A phenylalanine on a helix of the target lies surrounded by side chains of the starting binder. The target is an ArnR1-like winged helix-turn-helix domain-containing protein from Archaeoglobus, and its partner is a 94-residue minibinder that meets it mainly through the binder's second and third helices.

Target sequence: MRKSRMEIIFEILKNVEDGIGAKTRLMYASNLDWRNFSRYISFLEEEGFVVCSGDSYKLTEKGKLLLQKMREVAELFSSQAALKI

Starting binder: GFRRFLRRARRGLRRLDGVVEGVKEAGLSDDVQEWVRKVRRKMHRLVRRIVRKVARLYAAGKVRAAERVSRAILAINKRVTELLAEIAQIPLSQ

This is the structural model for those sequences.
Amino acid sequence: MRKSRMEIIFEILKNVEDGIGAKTRLMYASNLDWRNFSRYISFLEEEGFVVCSGDSYKLTEKGKLLLQKMREVAELFSSQAALKI
Amino acid sequence: GFRRFLRRARRGLRRLDGVVEGVKEAGLSDDVQEWVRKVRRKMHRLVRRIVRKVARLYAAGKVRAAERVSRAILAINKRVTELLAEIAQIPLSQ
């Protein structure tokens, strides 16, 4: 029911991948208030998943790797529709 | 047939559970542990549902369909297990 913190992280990384890297735009796209967003984005930067360049966040290679693997997990559960035959 | 599928499905879930326990023992962040447990629960629910489907397919004489669905769920469980293990190896704070 409630999103886990990893799912929130996943949404932030997806938005950055989509080109939404400006801080305020990213906060709104991720449906977070300033306090929660500040905590998540600081964590992501400190852990090396994102970098801030020219007032915009971009994914590092580590961030791309995490996003890719989490996306595949989500897709595997979505693709079980083929098991409904 | 169905008994072999059940043994393989149960073995796959035991492997998944082992990876989840490894995440806990490694002391990864509470966020990672919470999400990994959520994925584990989703996989267990999916496997139980598909076990019932496979049983119905065999009972209806649809052996090829039962085998196709069996292979698919076993492959999904294996890949989810691998992905969780790989995510747990990404460095998160030292």

All structures and effects on binding here come from computational prediction, with nothing measured at the bench. Each trial makes substitutions in the parent sequence, meaning the best binder so far.

## Trial 1: K42

Binder K42, in helix 2, rests against target F77. Is K42→R predicted to enhance affinity, reduce it or leave it alone? Leave it about the same, so the parent sequence stays. Arginine also meets F77, probably because both side chains offer a hydrocarbon stem.

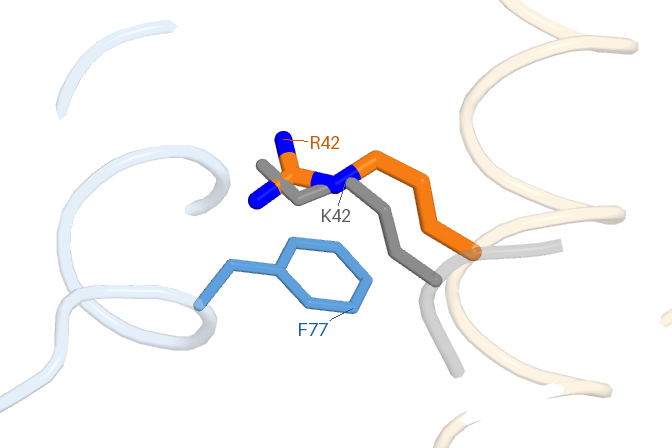
K42→R beside target F77, with the old side chain gray, the new one orange and the target blue. Here and below, any dashes link polar atoms that lie close in one sampled model; the discussion ignores those that don't recur across predictions.

## Trial 2: K53, I76, I87

Binder K53 hydrogen-bonds to the backbone of target L83 and K84, binder I76 grazes target L76 and L83, and binder I87 contacts target K69 and M70. Are K53→A, I76→M and I87→E likely to hurt the interaction? Yes, the prediction is worse.

M76 reaches target F77, but A53 loses the hydrogen bonds and E87 loses target M70. Either loss could be responsible.

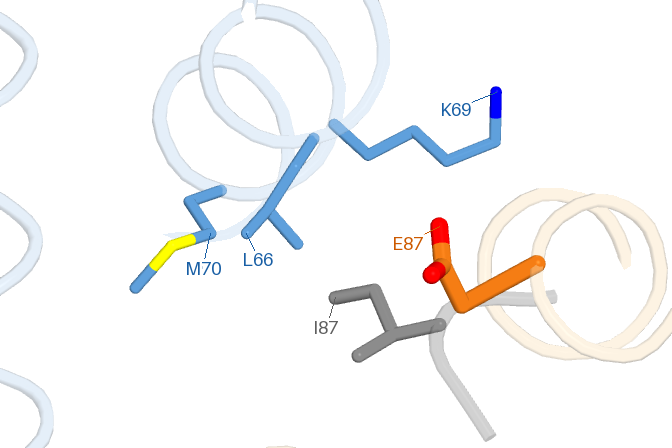
I87→E with target L66, K69 and M70.

## Trial 3: E86

Binder E86, in helix 3, forms a salt bridge with target K69. Is the E86→M variant predicted to bind better? No, far worse. The binder can no longer be placed reliably, suggesting that this charge pair helps anchor it.

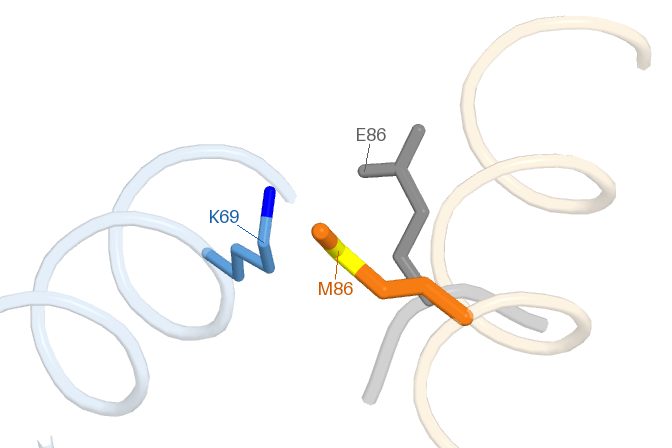
E86→M laid onto the parent's pose, near target K69.

## Trial 4: A72, E86

Binder A72 touches target L83, while binder E86 pairs with target K69. Where should A72→L with E86→N rank in predicted binding? Far below the parent sequence. No dependable arrangement emerges. Losing the negative charge again seems sufficient, though the leucine may contribute.

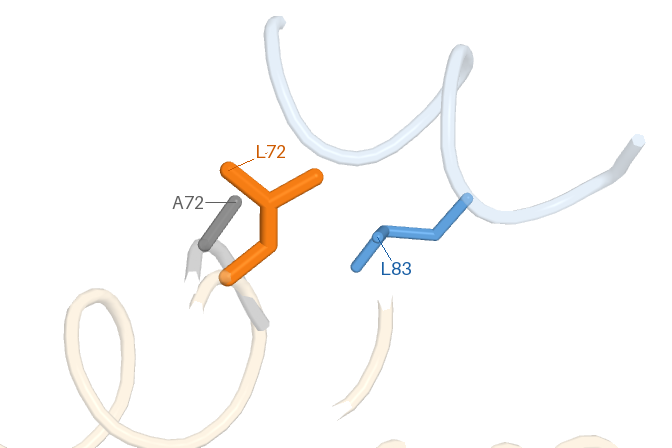
A72→L beside target L83.

## Trial 5: K53, I76, R79

Binder K53 holds the target's tail, binder I76 brushes target L76, and binder R79 forms a salt bridge with target E72. Do K53→W, I76→M and R79→V strengthen or weaken the modelled complex? They weaken it greatly, leaving its geometry uncertain. Removing polar links from both helices may be the cause.

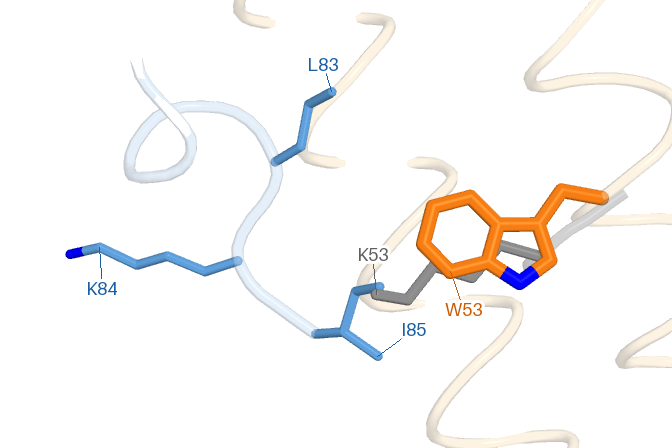
K53→W with target L83, K84 and I85.

## Trial 6: L83

Binder L83, in helix 3, nestles against target K69, E72 and V73. Tighter or looser after L83→H? Looser, as predicted by the model. Histidine hydrogen-bonds to E72 but leaves K69, and binder R79 loses its bridge to E72. A polar group here may compete with that pairing.

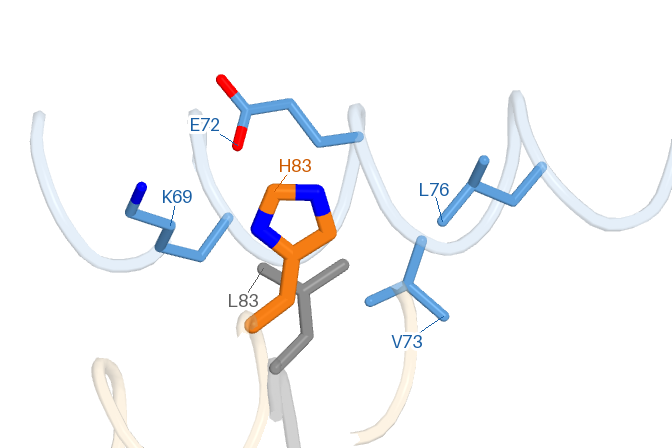
L83→H with target K69, E72, V73 and L76.

## Trial 7: R49, I50, R68

Binder R49 skims target Q80 and K84, binder I50 meets target L83, and binder R68 has no lasting partner. How would you classify R49→E, I50→N and R68→Q? Roughly neutral for predicted affinity, and they are not kept.

N50 still meets target L83 and Q68 reaches target I85, while binder I90 and L92 leave target F49. Gains and losses may cancel.

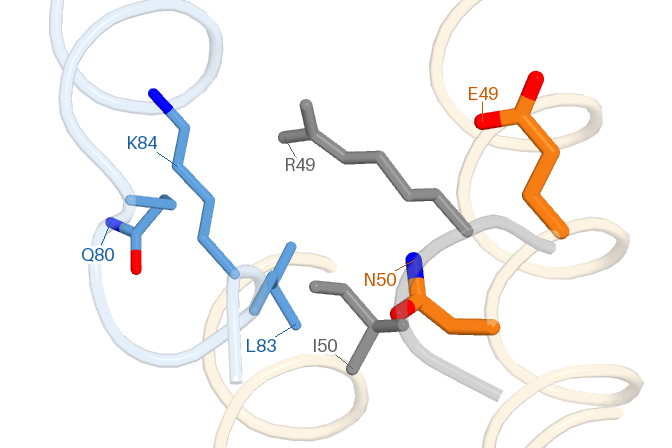
I50→N and R49→E with target Q80, L83 and K84.

## Trial 8: K38, K53, E86

Binder K38 pairs with target E7 and bonds to the backbone of target R2. Binder K53 and E86 hold the target's tail and K69, respectively. Would K38→G, K53→E and E86→K harm predicted binding? Yes, severely. The complex is too uncertain to read, but the substitutions remove salt-bridge partners, and K86 may repel target K69.

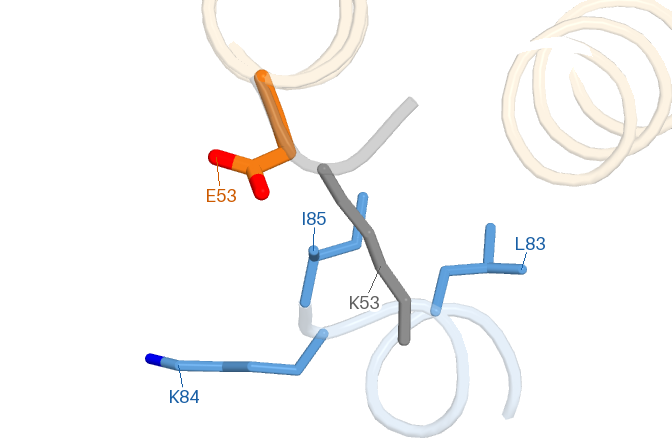
K53→E with target L83, K84 and I85.

## Trial 9: E34, L46, V69

Binder E34 touches target S4, binder L46 lies against target F77 and Q80, and binder V69 just reaches target L83. Do E34→S, L46→Q and V69→L make a better binder? No, it is predicted worse.

L69 settles against the target's tail, but S34 recedes from S4, and binder Q46 and V80 lose target F77. Uncovering that ring may be costly.

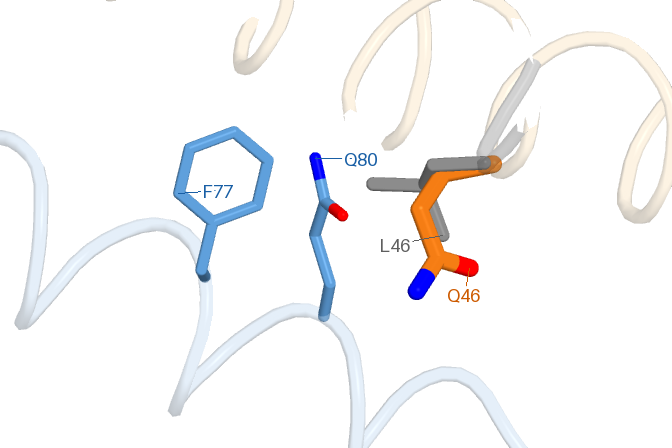
L46→Q with target F77 and Q80.

## Trial 10: A9, I76

Binder A9, in helix 1, has no steady target contact, and binder I76 grazes target L76 and L83. How does A9→I with I76→M rank in computed binding? Level with the parent sequence, which stays. M76 gains target L76 and F77 as binder V80 loses them, apparently an even trade.

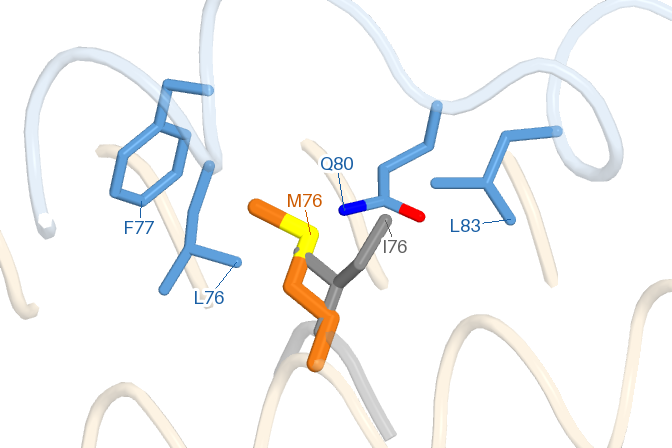
I76→M with target L76, F77, Q80 and L83.

## Trial 11: D31, S93

Binder D31, in helix 2, forms a salt bridge with target R5, and the binder's loop residue S93 hydrogen-bonds to target E47. Do D31→Y and S93→R strengthen or weaken the predicted complex? They strengthen it greatly, and both enter the parent sequence.

Y31 lies against target R5, M6, I9, Y40 and F43, and binder E34 takes over the bridge to R5. R93 has no steady partner. The ring's coverage of a largely hydrophobic patch is a plausible reason, though neither substitution is tested alone.

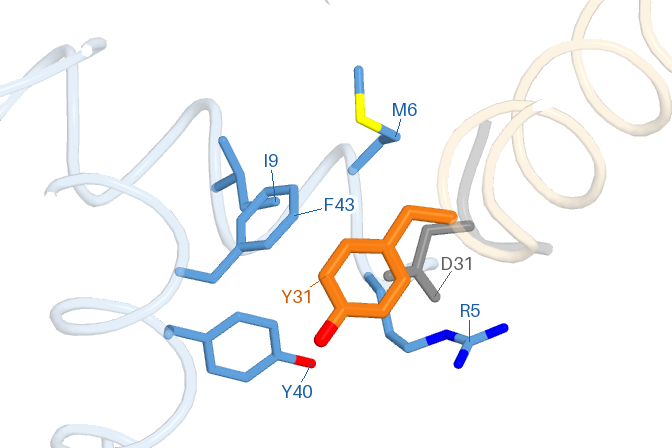
D31→Y with target R5, M6, I9, Y40 and F43.

## Trial 12: Y31, A72

Binder Y31 covers that patch, and binder A72 now touches target A82. Is binding expected to be tighter or looser after Y31→E and A72→Y? Much looser. Y72 hydrogen-bonds to target S79, but E31 loses target M6 and Y40, consistent with the patch preferring a ring to an acid.

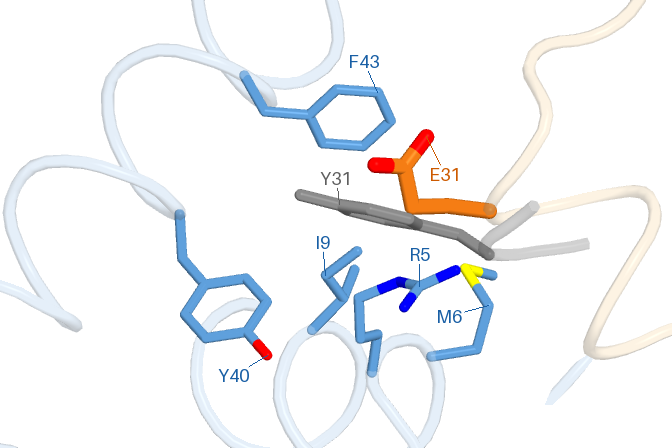
Y31→E with target R5, M6, I9, Y40 and F43.

## Trial 13: K42

Binder K42 still leans on target F77. Does K42→R raise or lower predicted affinity in this background? Neither appreciably, so lysine stays. Arginine keeps the F77 contact, and again the stems seem interchangeable.

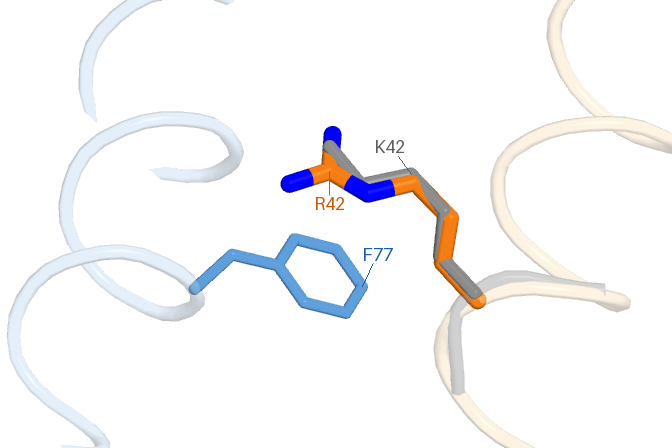
K42→R beside target F77.

## Trial 14: W35

Binder W35, in helix 2, sits among target M6, E7, M70 and V73. Is W35→Y likely to hurt? No, it is predicted to help, and it joins the parent sequence.

Tyrosine keeps those neighbors except V73, while binder L92 gains target F43. The smaller ring may fit more comfortably, but the contacts do not clearly explain the gain.

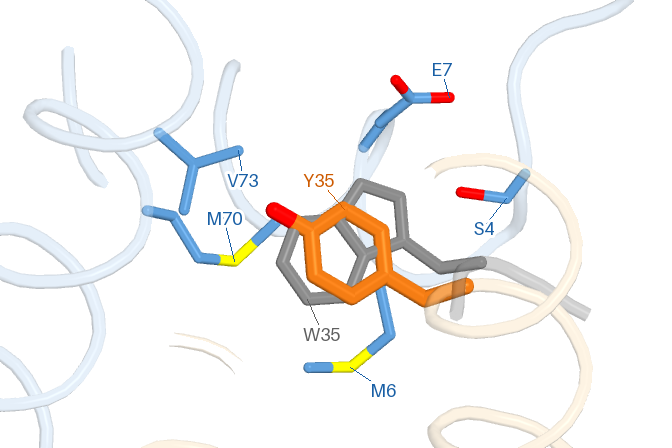
W35→Y with target M6, E7, M70 and V73.

## Trial 15: E34, L83

Binder E34 holds target R5 by a salt bridge and a backbone hydrogen bond, and binder L83 contacts target K69, E72 and V73. Is the variant with E34→M and L83→Q the better binder? No, it is predicted far worse.

M34 scarcely reaches R5, and Q83, like histidine earlier, bonds to E72 but loses K69. Both changes probably cost something.

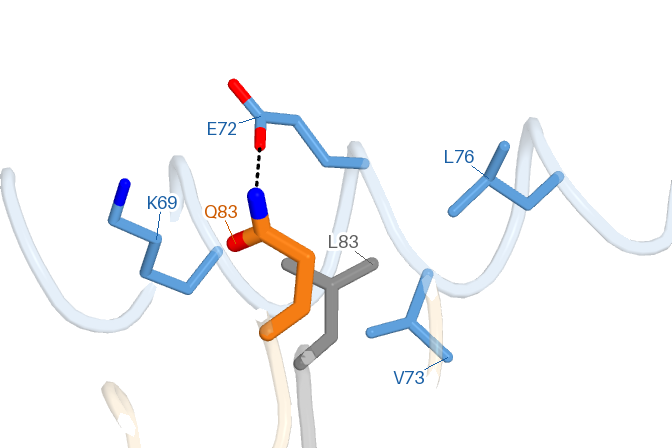
L83→Q with target K69, E72, V73 and L76.

## Trial 16: G22, K42, I76

Binder G22 has no lasting target contact, while binder K42 and I76 touch target F77 and L76, respectively. Where do G22→A, K42→R and I76→R place predicted binding? About level with the parent sequence, so none is kept. R76 hydrogen-bonds to the backbone of target L76 and A81, perhaps only repaying the cost of shedding water.

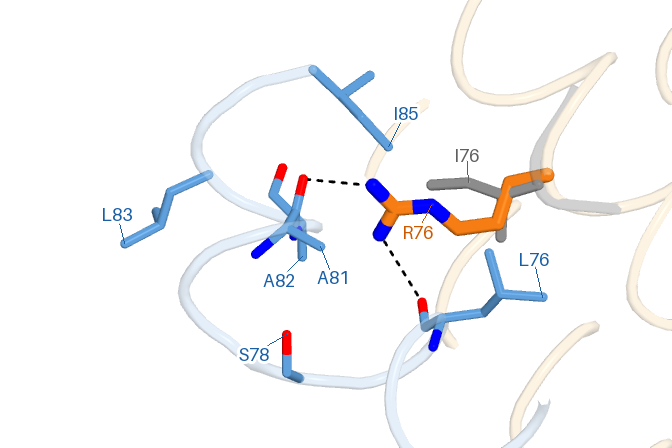
I76→R with target L76, A81 and I85.

## Trial 17: D30, Y35, R79

Binder D30 brushes target R5, binder Y35 meets target M6, E7 and M70, and binder R79 pairs with target E72. Do D30→E, Y35→L and R79→M strengthen or weaken the computed complex? They weaken it sharply, and no trustworthy placement remains. Losing the ring, the salt bridge or both could explain this.

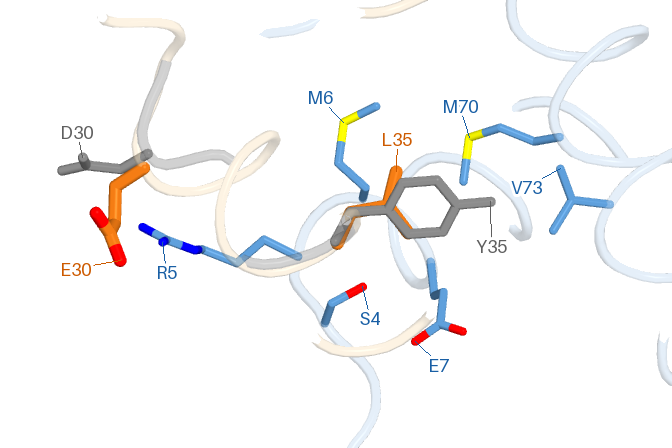
Y35→L and D30→E laid onto the parent's pose, with target R5, M6, E7 and M70.

## Trial 18: I76, P91, R93

Binder I76 touches target L76, while the backbones of binder P91 and R93 now bond to target K62 and E47, respectively. Tighter or looser after I76→R, P91→F and R93→S? Tighter in the prediction, and all are kept.

F91, at the end of helix 3, reaches target M6, F43, E47, F49 and L66. S93 takes over the backbone bond to K62, and R76 again bonds to the target's backbone. Since I76→R appeared earlier in a neutral combination, burial of the new ring is a plausible explanation, but it is not isolated.

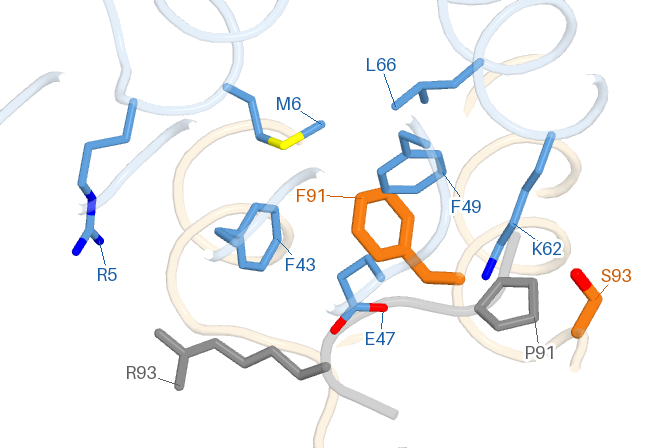
P91→F and R93→S with target M6, F43, E47, F49, K62 and L66.

## What the target favors

The best design comes from trial 18. It carries D31→Y, W35→Y, I76→R and P91→F, and is predicted to bind far better than the start, with a confidently modelled interface.

Final binder: GFRRFLRRARRGLRRLDGVVEGVKEAGLSDYVQEYVRKVRRKMHRLVRRIVRKVARLYAAGKVRAAERVSRAILARNKRVTELLAEIAQIFLSQ

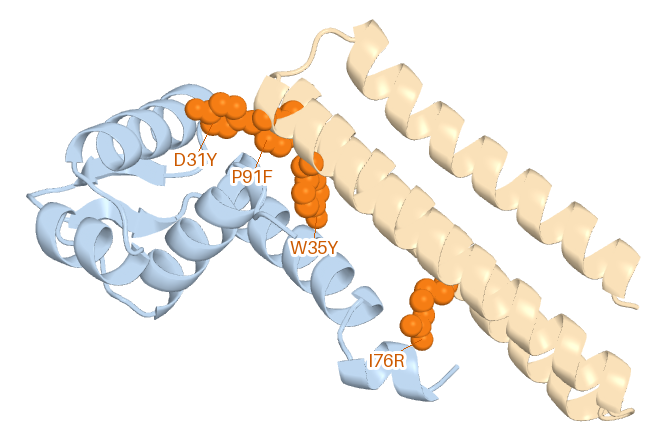
The final complex, with the target pale blue, the binder pale orange and side chains that differ from the start as orange spheres.

The predictions favor aromatic binder residues around target M6: tyrosine at 31 toward Y40 and F43, tyrosine over tryptophan at 35, and phenylalanine at 91 toward F49 and L66. Only the gain at 35 is shown in isolation. They also favor hydrophobic binder residues at 83, 87 and 90 along the target helix bearing K69, and hydrocarbon around target F77, where lysine or arginine serves at binder position 42.

Among charges, the clearest preference is for binder E86 opposite target K69. Combined substitutions also support keeping binder E34, K38 and R79 opposite target R5, E7 and E72. The predictions argue against breaking these pairs, or trading the leucine at binder position 83 for a polar side chain, even one that adds a hydrogen bond.